Mutational analysis of a minibinder against a Nonomuraea potassium channel family protein

The target was a potassium channel family protein from Nonomuraea, possibly a single domain of it.

Target sequence: MVLGLGSFGVSAALSLAEYGLNVLGVDRNREIVHALAGRLDRLAVADSTDLDALRGLGVGEAQRALVAIAQDVVTSVLTTSLLAELGVPEIWARAETVRHGRILERVGAHHVVLPRHGIEVTLMGLHHVAPSQRRV

Starting binder sequence: MLYEITVRIGDRDVRVPFDLGEPSPTTLELSYRVPAGPDEWSVFTVFTPRPDSDDYDITVYLKRADDPGPPVRTDDVIIRRLR

A model of the two together, with the target as the first chain:
């Protein structure tokens, strides 16, 4: 599951789908979701800070989630906290800064991605690819 | 909660599954990409909660993947709740 469909979130969702994963892309902006129709198999329009919406989407059954909402620290942190509350086993979160990343870890992120890491490092972790391939 | 939506796209009937979690008081909007003939389509489904039920009022919209316009409502559907 990928929450936040900005440029990073879309790139991650498309790449994960190319690896054969069944990806649900989520964004609160209906226009963004509608524009991605036909590029991703599964999409949802939802506020990721709404616990009832996340439950209705079946987020508690997800094995892995990526929080790609780095530009809004409050939304990022609250979304990550709700995913932890729902018991998602593996939570990845993008941070804008090291300080933002430390907060994400405290609220339940298992992995934090900084801007310099790029999408390949995130995909390697989400696929459990050997660390020797992290230099792309 | 599993819904099966059979939607008419052109001269084809396409079955689309929507597997939802626990009943929600929040309106849910999901899409599923399906092939229908030479084109890819998105089936958008809005699940509006009913006040006194664990079920939803369901509205279906279609969008061809290469169409720049908004999804267009269709009533040519069969909706089944399987769970």
């Amino acid at each position: 599951m990928v929450l936040g469909l900005g440029s990073f979130g879309v790139s991650a969702a498309l790449s994960l789908a190319e690896y054969g994963l069944n990806v649900l892309g989520v964004d609160r902006n209906r226009e963004i979701v509608h524009a991605l129709a036909g590029r991703l198999d599964r999409l949802a329009v939802a506020d990721s800070t709404d616990l009832d919406a996340l439950r209705g989407l079946g987020v508690g059954e997800a094995q892995r989630a990526l929080v790609a909402i780095a530009q809004d620290v409050v939304t990022s942190v609250l979304t990550t906290s709700l995913l932890a509350e729902l018991g998602v086993p593996e939570i990845w979160a993008r941070a804008e800064t090291v300080r933002h990343g430390r907060i994400l870890e405290r609220v339940g992120a298992h992995h934090v991605v900084l801007p310099r890491h790029g999408i390949e490092v995130t995909l390697m972790g989400l696929h459990h690819v050997a660390p020797s391939q992290r230099r792309v | 909660m599993l819904y099966e939506i059979t939607v008419r796209i052109g001269d084809r009937d396409v079955r689309v599954p929507f597997d939802l979690g626990e009943p929600s008081p929040t309106t849910l909007e999901l899409s599923y990409r399906v092939p229908a003939g030479p084109d890819e389509w998105s089936v958008f489904t809005v699940f509006t909660p009913r006040p006194d039920s664990d079920d939803y009022d369901i509205t279906v919209y279609l969008k061809r993947a290469d169409d720049p316009g908004p999804p267009v409502r269709t009533d040519d559907v069969i909706i089944r709740r399987l769970r």

Every structure and binding outcome described here was computed rather than measured.

Compared with the starting binder, which served as the first reference, the S24K/E29R mutant showed a large loss of predicted affinity. Binder loop residue S24 had hydrogen-bonded to the backbone of target D52, while E29, on strand 3, had formed a salt bridge with target R30 and a hydrogen bond with H34. The mutant could not be placed reliably on the target. An arginine facing R30 would turn attraction into repulsion, a plausible cause, although S24K may also have contributed.

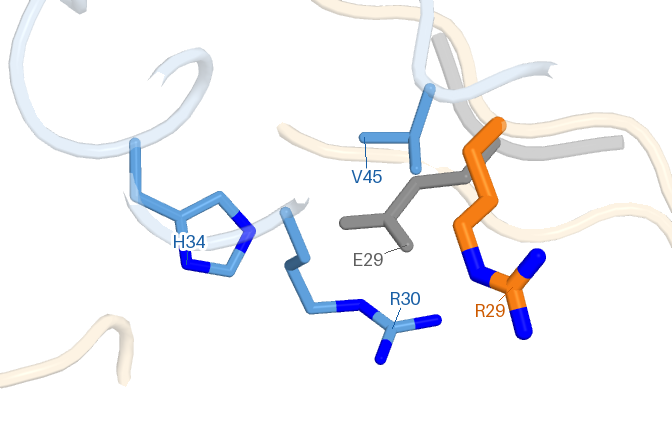
E29R overlaid on the reference pose beside target R30, H34 and V45, with the old side chain gray, the new one orange and target residues blue. Here and below, any dashes link polar atoms that lie close in one sampled model; a bond that most other predictions lack is treated as absent in the text.

With E22K/K63L, the binder was predicted to hold the target less firmly. The backbone of binder loop residue E22 had hydrogen-bonded to that of target R55, which K22 only grazed, perhaps because the two positive charges repelled. On strand 5, L63 lost the marginal contact that K63 had made with target H34.

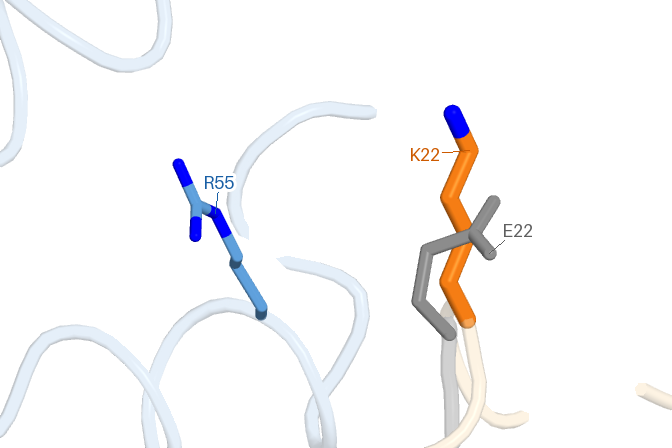
E22K beside target R55.

G21P/A65V was predicted to be strongly detrimental to binding. Both positions lay in binder loops, where G21 had made a backbone hydrogen bond with target G56 and A65 had brushed target G38. No dependable complex was obtained. Proline lacks an amide hydrogen and restricts the backbone, so it may have been incompatible with the approach to G56.

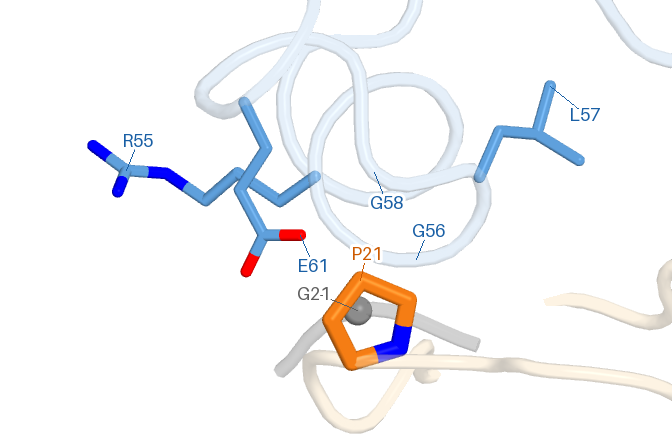
G21P near target R55, G56, L57, G58 and E61.

Relative to the reference, the Y32F/S42A mutant gained predicted affinity. On binder strand 3, F32 packed against target R42 as the tyrosine had. On strand 4, A42 packed against target A37, which the serine had scarcely reached. Each mutation removed a hydroxyl group, and a small nonpolar side chain probably suited the methyl group of A37, but their contributions were not separated. This mutant became the reference.

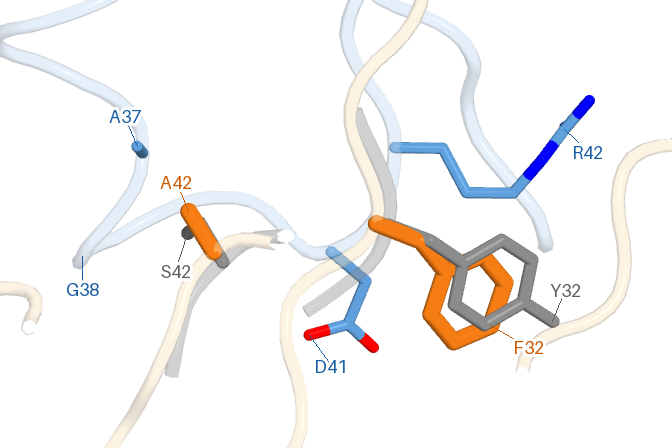
Y32F and S42A with target A37, G38, D41 and R42.

With L20F/L28M, the modelled binder held the target far less firmly. Binder L20, on strand 2, had lightly touched target G56, and L28, on strand 3, had rested against target A53, G56 and L57. The mutant had no reliable pose. This nonpolar helical surface may have fitted leucine better than a longer or bulkier side chain.

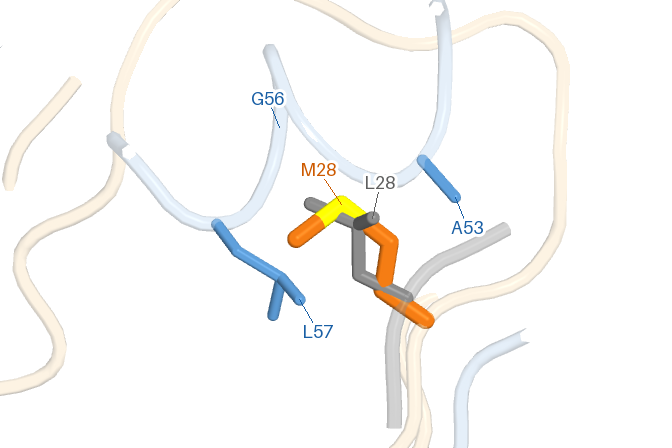
L28M against target A53, G56 and L57.

K63R/V77A was predicted to benefit binding. Binder K63 had only skimmed target H34, whereas R63 hydrogen-bonded to its backbone, consistent with the longer reach and additional donors of the guanidinium group. Position 77, on strand 6, made no persistent target contact as either valine or alanine. The new bond was therefore the likelier explanation, though an indirect effect of V77A remained possible. Both mutations were carried into the new reference.

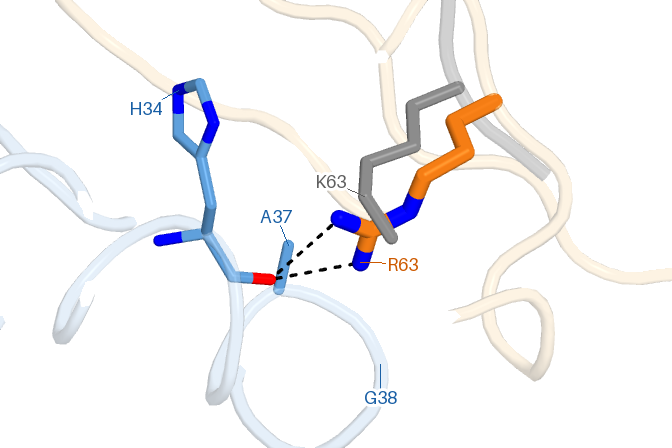
K63R with target H34, A37 and G38.

The S31Q/F32S mutant showed much lower predicted affinity than the reference. On binder strand 3, Q31 kept the backbone hydrogen bond between S31 and target L43 and added packing against target A37 and L43. However, S32 lost the light contact of F32 with target R42, and binder F44 no longer packed against A37. The glutamine may have crowded F44, or removing the neighbouring ring may have loosened the binder's sheet.

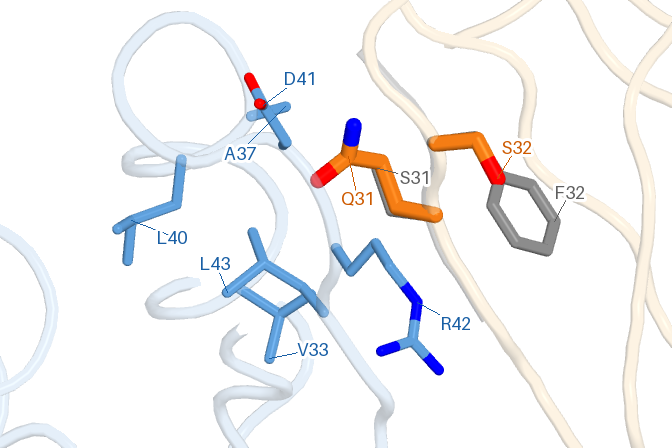
S31Q and F32S with target V33, A37, L40, D41, R42 and L43.

With P25T/T45V, the binder was expected to hold the target much less firmly. Binder loop residue P25 had packed against target D52, whereas T25 hydrogen-bonded to it through both backbone and side chain. Binder S24 exchanged its bond to the D52 backbone for another to the same residue, and binder E22 and T26 gained bonds to target R55 and D50, respectively. Position 45, on strand 4, remained out of steady contact. The added bonds did not account for the loss, which may have reflected a loop no longer stiffened by proline.

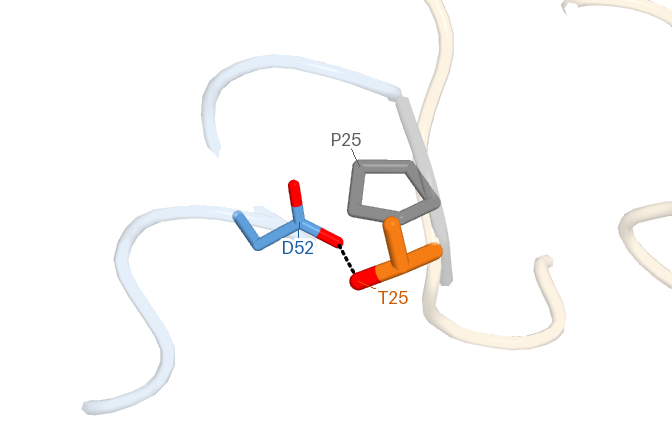
P25T beside target D52.

S31M/R33M was predicted to be highly unfavorable for binding. Binder R33, on strand 3, had formed a salt bridge with target D41, hydrogen-bonded to the G38 backbone and packed against L40. M33 lost these interactions, although it kept the backbone pairing with D41 and some packing. M31 added contact with target A37 and L43, and the binder shifted on the target. Loss of the charged anchor and extra bulk at position 31 were both plausible causes.

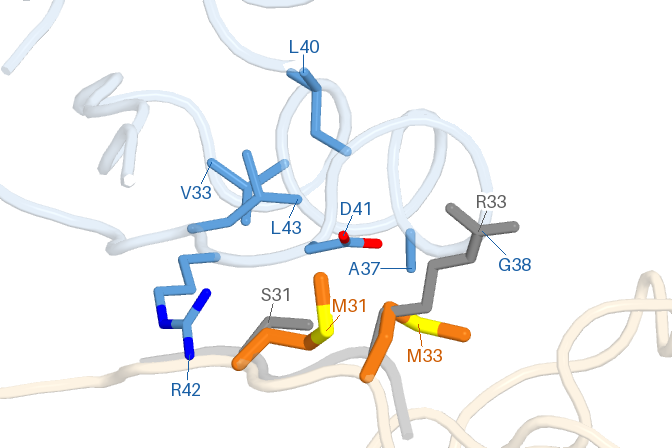
R33M and S31M with target V33, A37, G38, L40, D41, R42 and L43.

Against the reference, F18N/F32L lowered the predicted affinity. On binder strand 2, N18 lost the faint contact of F18 with target R42, while L32 grazed target D41 and R42 much as F32 had. Binder E22 and E29 gained hydrogen bonds to target R55 and H34, respectively. The contacts offered little explanation, but the two rings may have supported the binder's own fold.

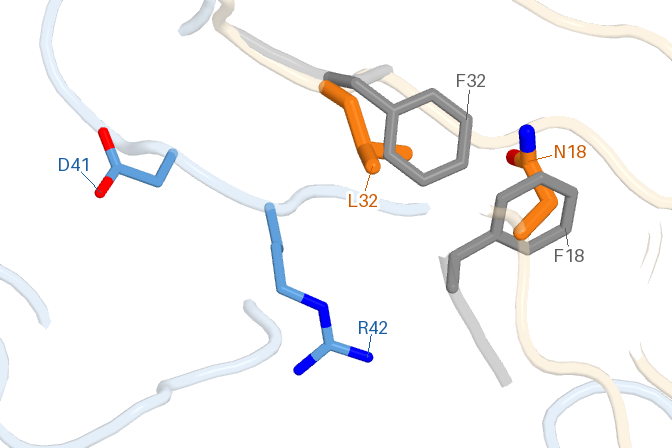
F32L and F18N with target D41 and R42.

With F32N/A42V, the binder's computed hold on the target weakened. Binder N32 remained in marginal contact with target D41 and R42. V42 packed against target A37 more than A42 did in the current reference, and binder L30 gained packing against target A44. The extra packing evidently did not compensate, and the result again suggested a preference for an aromatic ring at position 32.

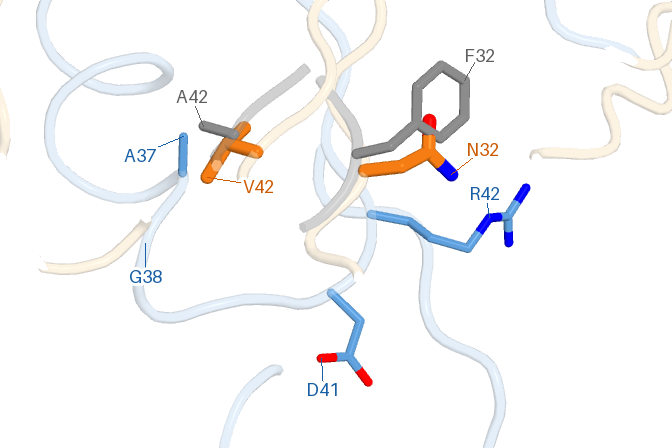
F32N and A42V with target A37, G38, D41 and R42.

D19L/S31D was predicted to impair binding severely. Binder D19, on strand 2, had lain at the fringe of target R42, and S31 had paired with the backbone of target L43. No trustworthy pose emerged. Aspartate at position 31 would put a charge beside nonpolar target A37 and L43, where shedding water is costly, while D19L removed a charge complementary to R42.

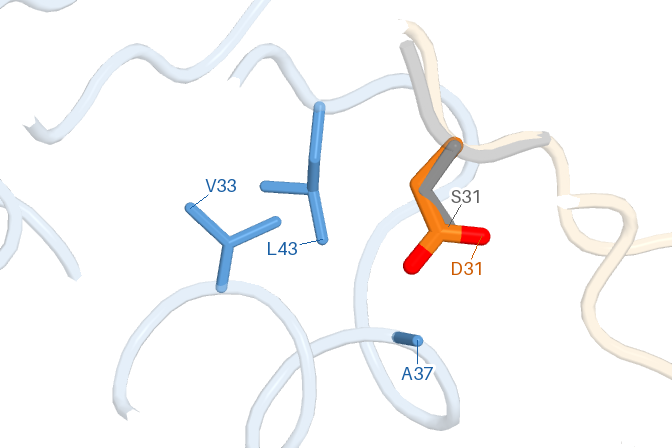
S31D overlaid on the reference pose near target V33, A37 and L43.

The P17R/G21A mutant showed a steep fall in predicted affinity relative to the reference. The backbone of binder P17, on strand 2, had hydrogen-bonded to target R42, but R17 made no lasting contact, possibly through charge repulsion. A21 lost the backbone bond to target G56 and only brushed that region. New contacts from binder E22, L28 and E29 to target R55, A53 and H34, respectively, did not make up the difference. Together with G21P, this suggested that position 21 needed the small size or flexibility of glycine.

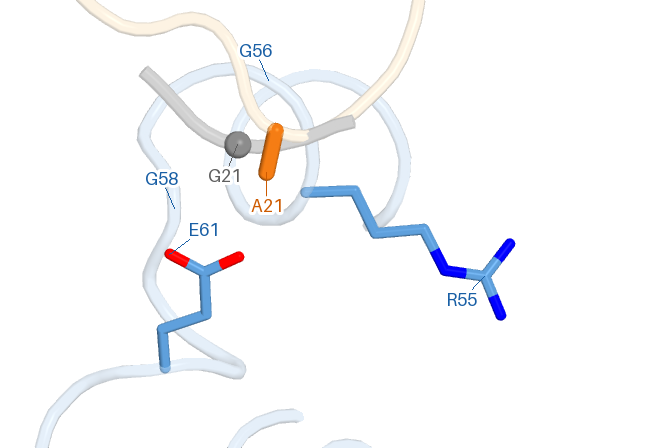
G21A near target R55, G56, G58 and E61.

With T26S/L30Q, the binder was modelled as holding the target far more weakly. Binder loop residue T26 had packed against target D52 and A53, and L30, on strand 3, against target L57. The mutant could not be positioned with confidence. Both mutations reduced nonpolar surface, by deleting a methyl group and by replacing leucine with a polar amide, which probably suited A53 and L57 poorly.

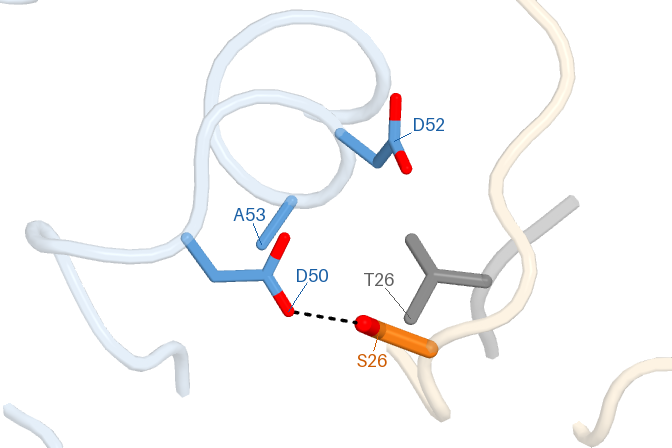
T26S with target D50, D52 and A53.

L28Y/L30P was predicted to be very harmful to binding. The two binder leucines had together covered target G56 and L57, and without them no credible complex was found. Tyrosine may have been too large for this surface, and proline would be expected to distort the strand that paired with the target.

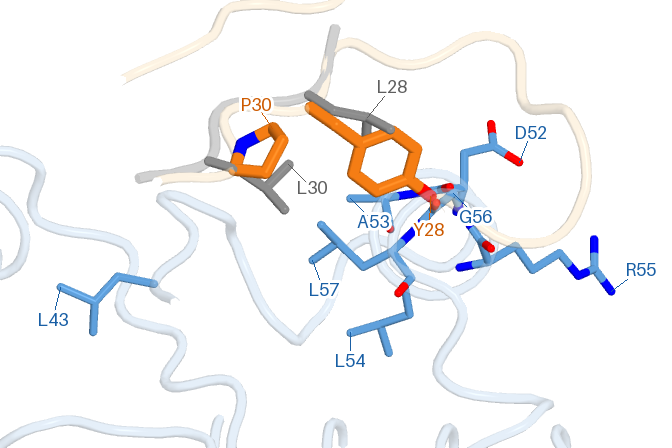
L28Y and L30P overlaid on the reference pose near target L43 and the stretch from D52 to L57.

Compared with the reference, the F18Y/P25S mutant lost much of its predicted affinity. Binder Y18 no longer touched target R42 consistently. S25 replaced the packing of proline against target D52 with hydrogen bonds, binder S24 and T26 also gained bonds to D52, and binder E22 gained one to target R55. As with P25T, more hydrogen bonds accompanied a poorer outcome, consistent with a structural role for the proline.

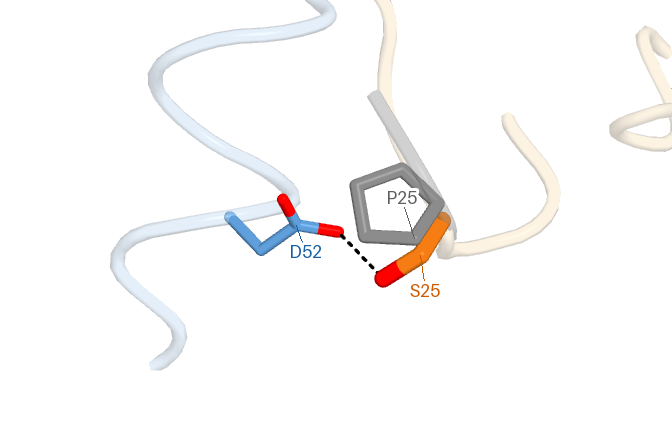
P25S beside target D52.

With E22L/A42L, the predicted hold on the target was looser. Binder L22 skimmed target R55 and G56, as E22 did in the reference. L42 packed against target A37 and G38, but binder R63 lost its hydrogen bond to the backbone of target H34. The larger side chain at position 42 may have disturbed the neighbouring strand, and removing the negative charge near R55 may have added to the cost.

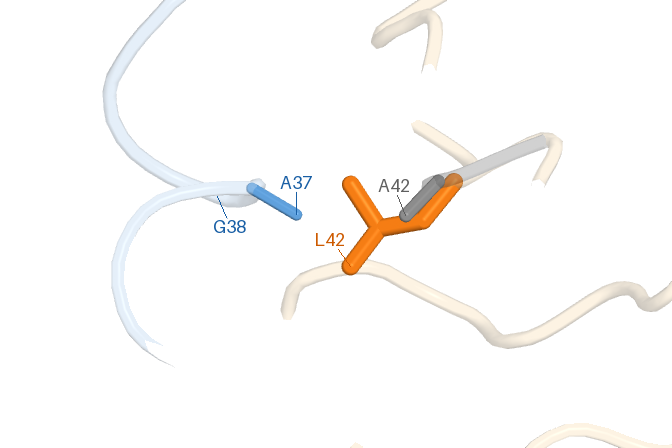
A42L with target A37 and G38.

P25E/S31A was predicted to be detrimental to binding. Binder A31 preserved the backbone pairing with target L43. E25 traded packing against target D52 for a backbone hydrogen bond, and the surrounding loop again rearranged: binder E22, S24 and T26 gained bonds, while S24 lost its bond to the D52 backbone. The missing proline and a negative charge next to D52 were likely factors, although loss of the serine hydroxyl could not be excluded.

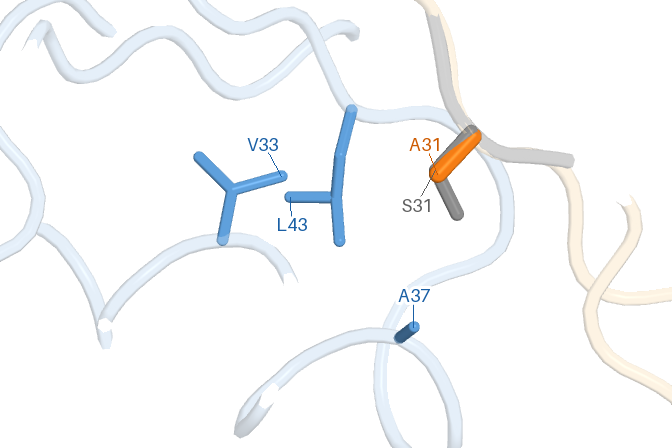
S31A near target V33, A37 and L43.

The best design overall was Y32F/S42A/K63R/V77A, which had a confidently modelled interface and was predicted to bind far better than the starting binder.

Final binder sequence: MLYEITVRIGDRDVRVPFDLGEPSPTTLELSFRVPAGPDEWAVFTVFTPRPDSDDYDITVYLRRADDPGPPVRTDDAIIRRLR

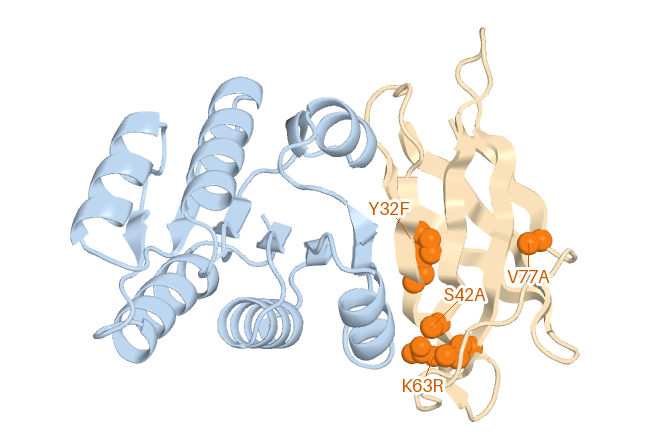
The final complex, with the target pale blue, the binder pale orange and side chains that differ from the start shown as orange spheres.

Overall, the predictions favored a binder whose strand 3 paired through E29, S31 and R33 with the backbone of target V45, L43 and D41. That strand called for an acidic side chain at position 29 facing target R30, serine at 31, and arginine at 33 facing target D41. Leucines at binder positions 28 and 30 covered target G56 and L57, while F44 rested on target H34 and A37. The preferred design also had phenylalanine at 32, alanine at 42 and an arginine at 63 that reached the H34 backbone. Binder P17 bonded to target R42, and G21, S24, P25 and T26 fitted the loop to the target helix from D52 to G56.

Because mutations were always tested in pairs, these individual preferences remained inferences. The predictions argued against placing like charges opposite each other, enlarging binder positions 31 or 42, altering the leucine pair, removing the ring at 32, or replacing G21 or P25, even when the replacement added hydrogen bonds.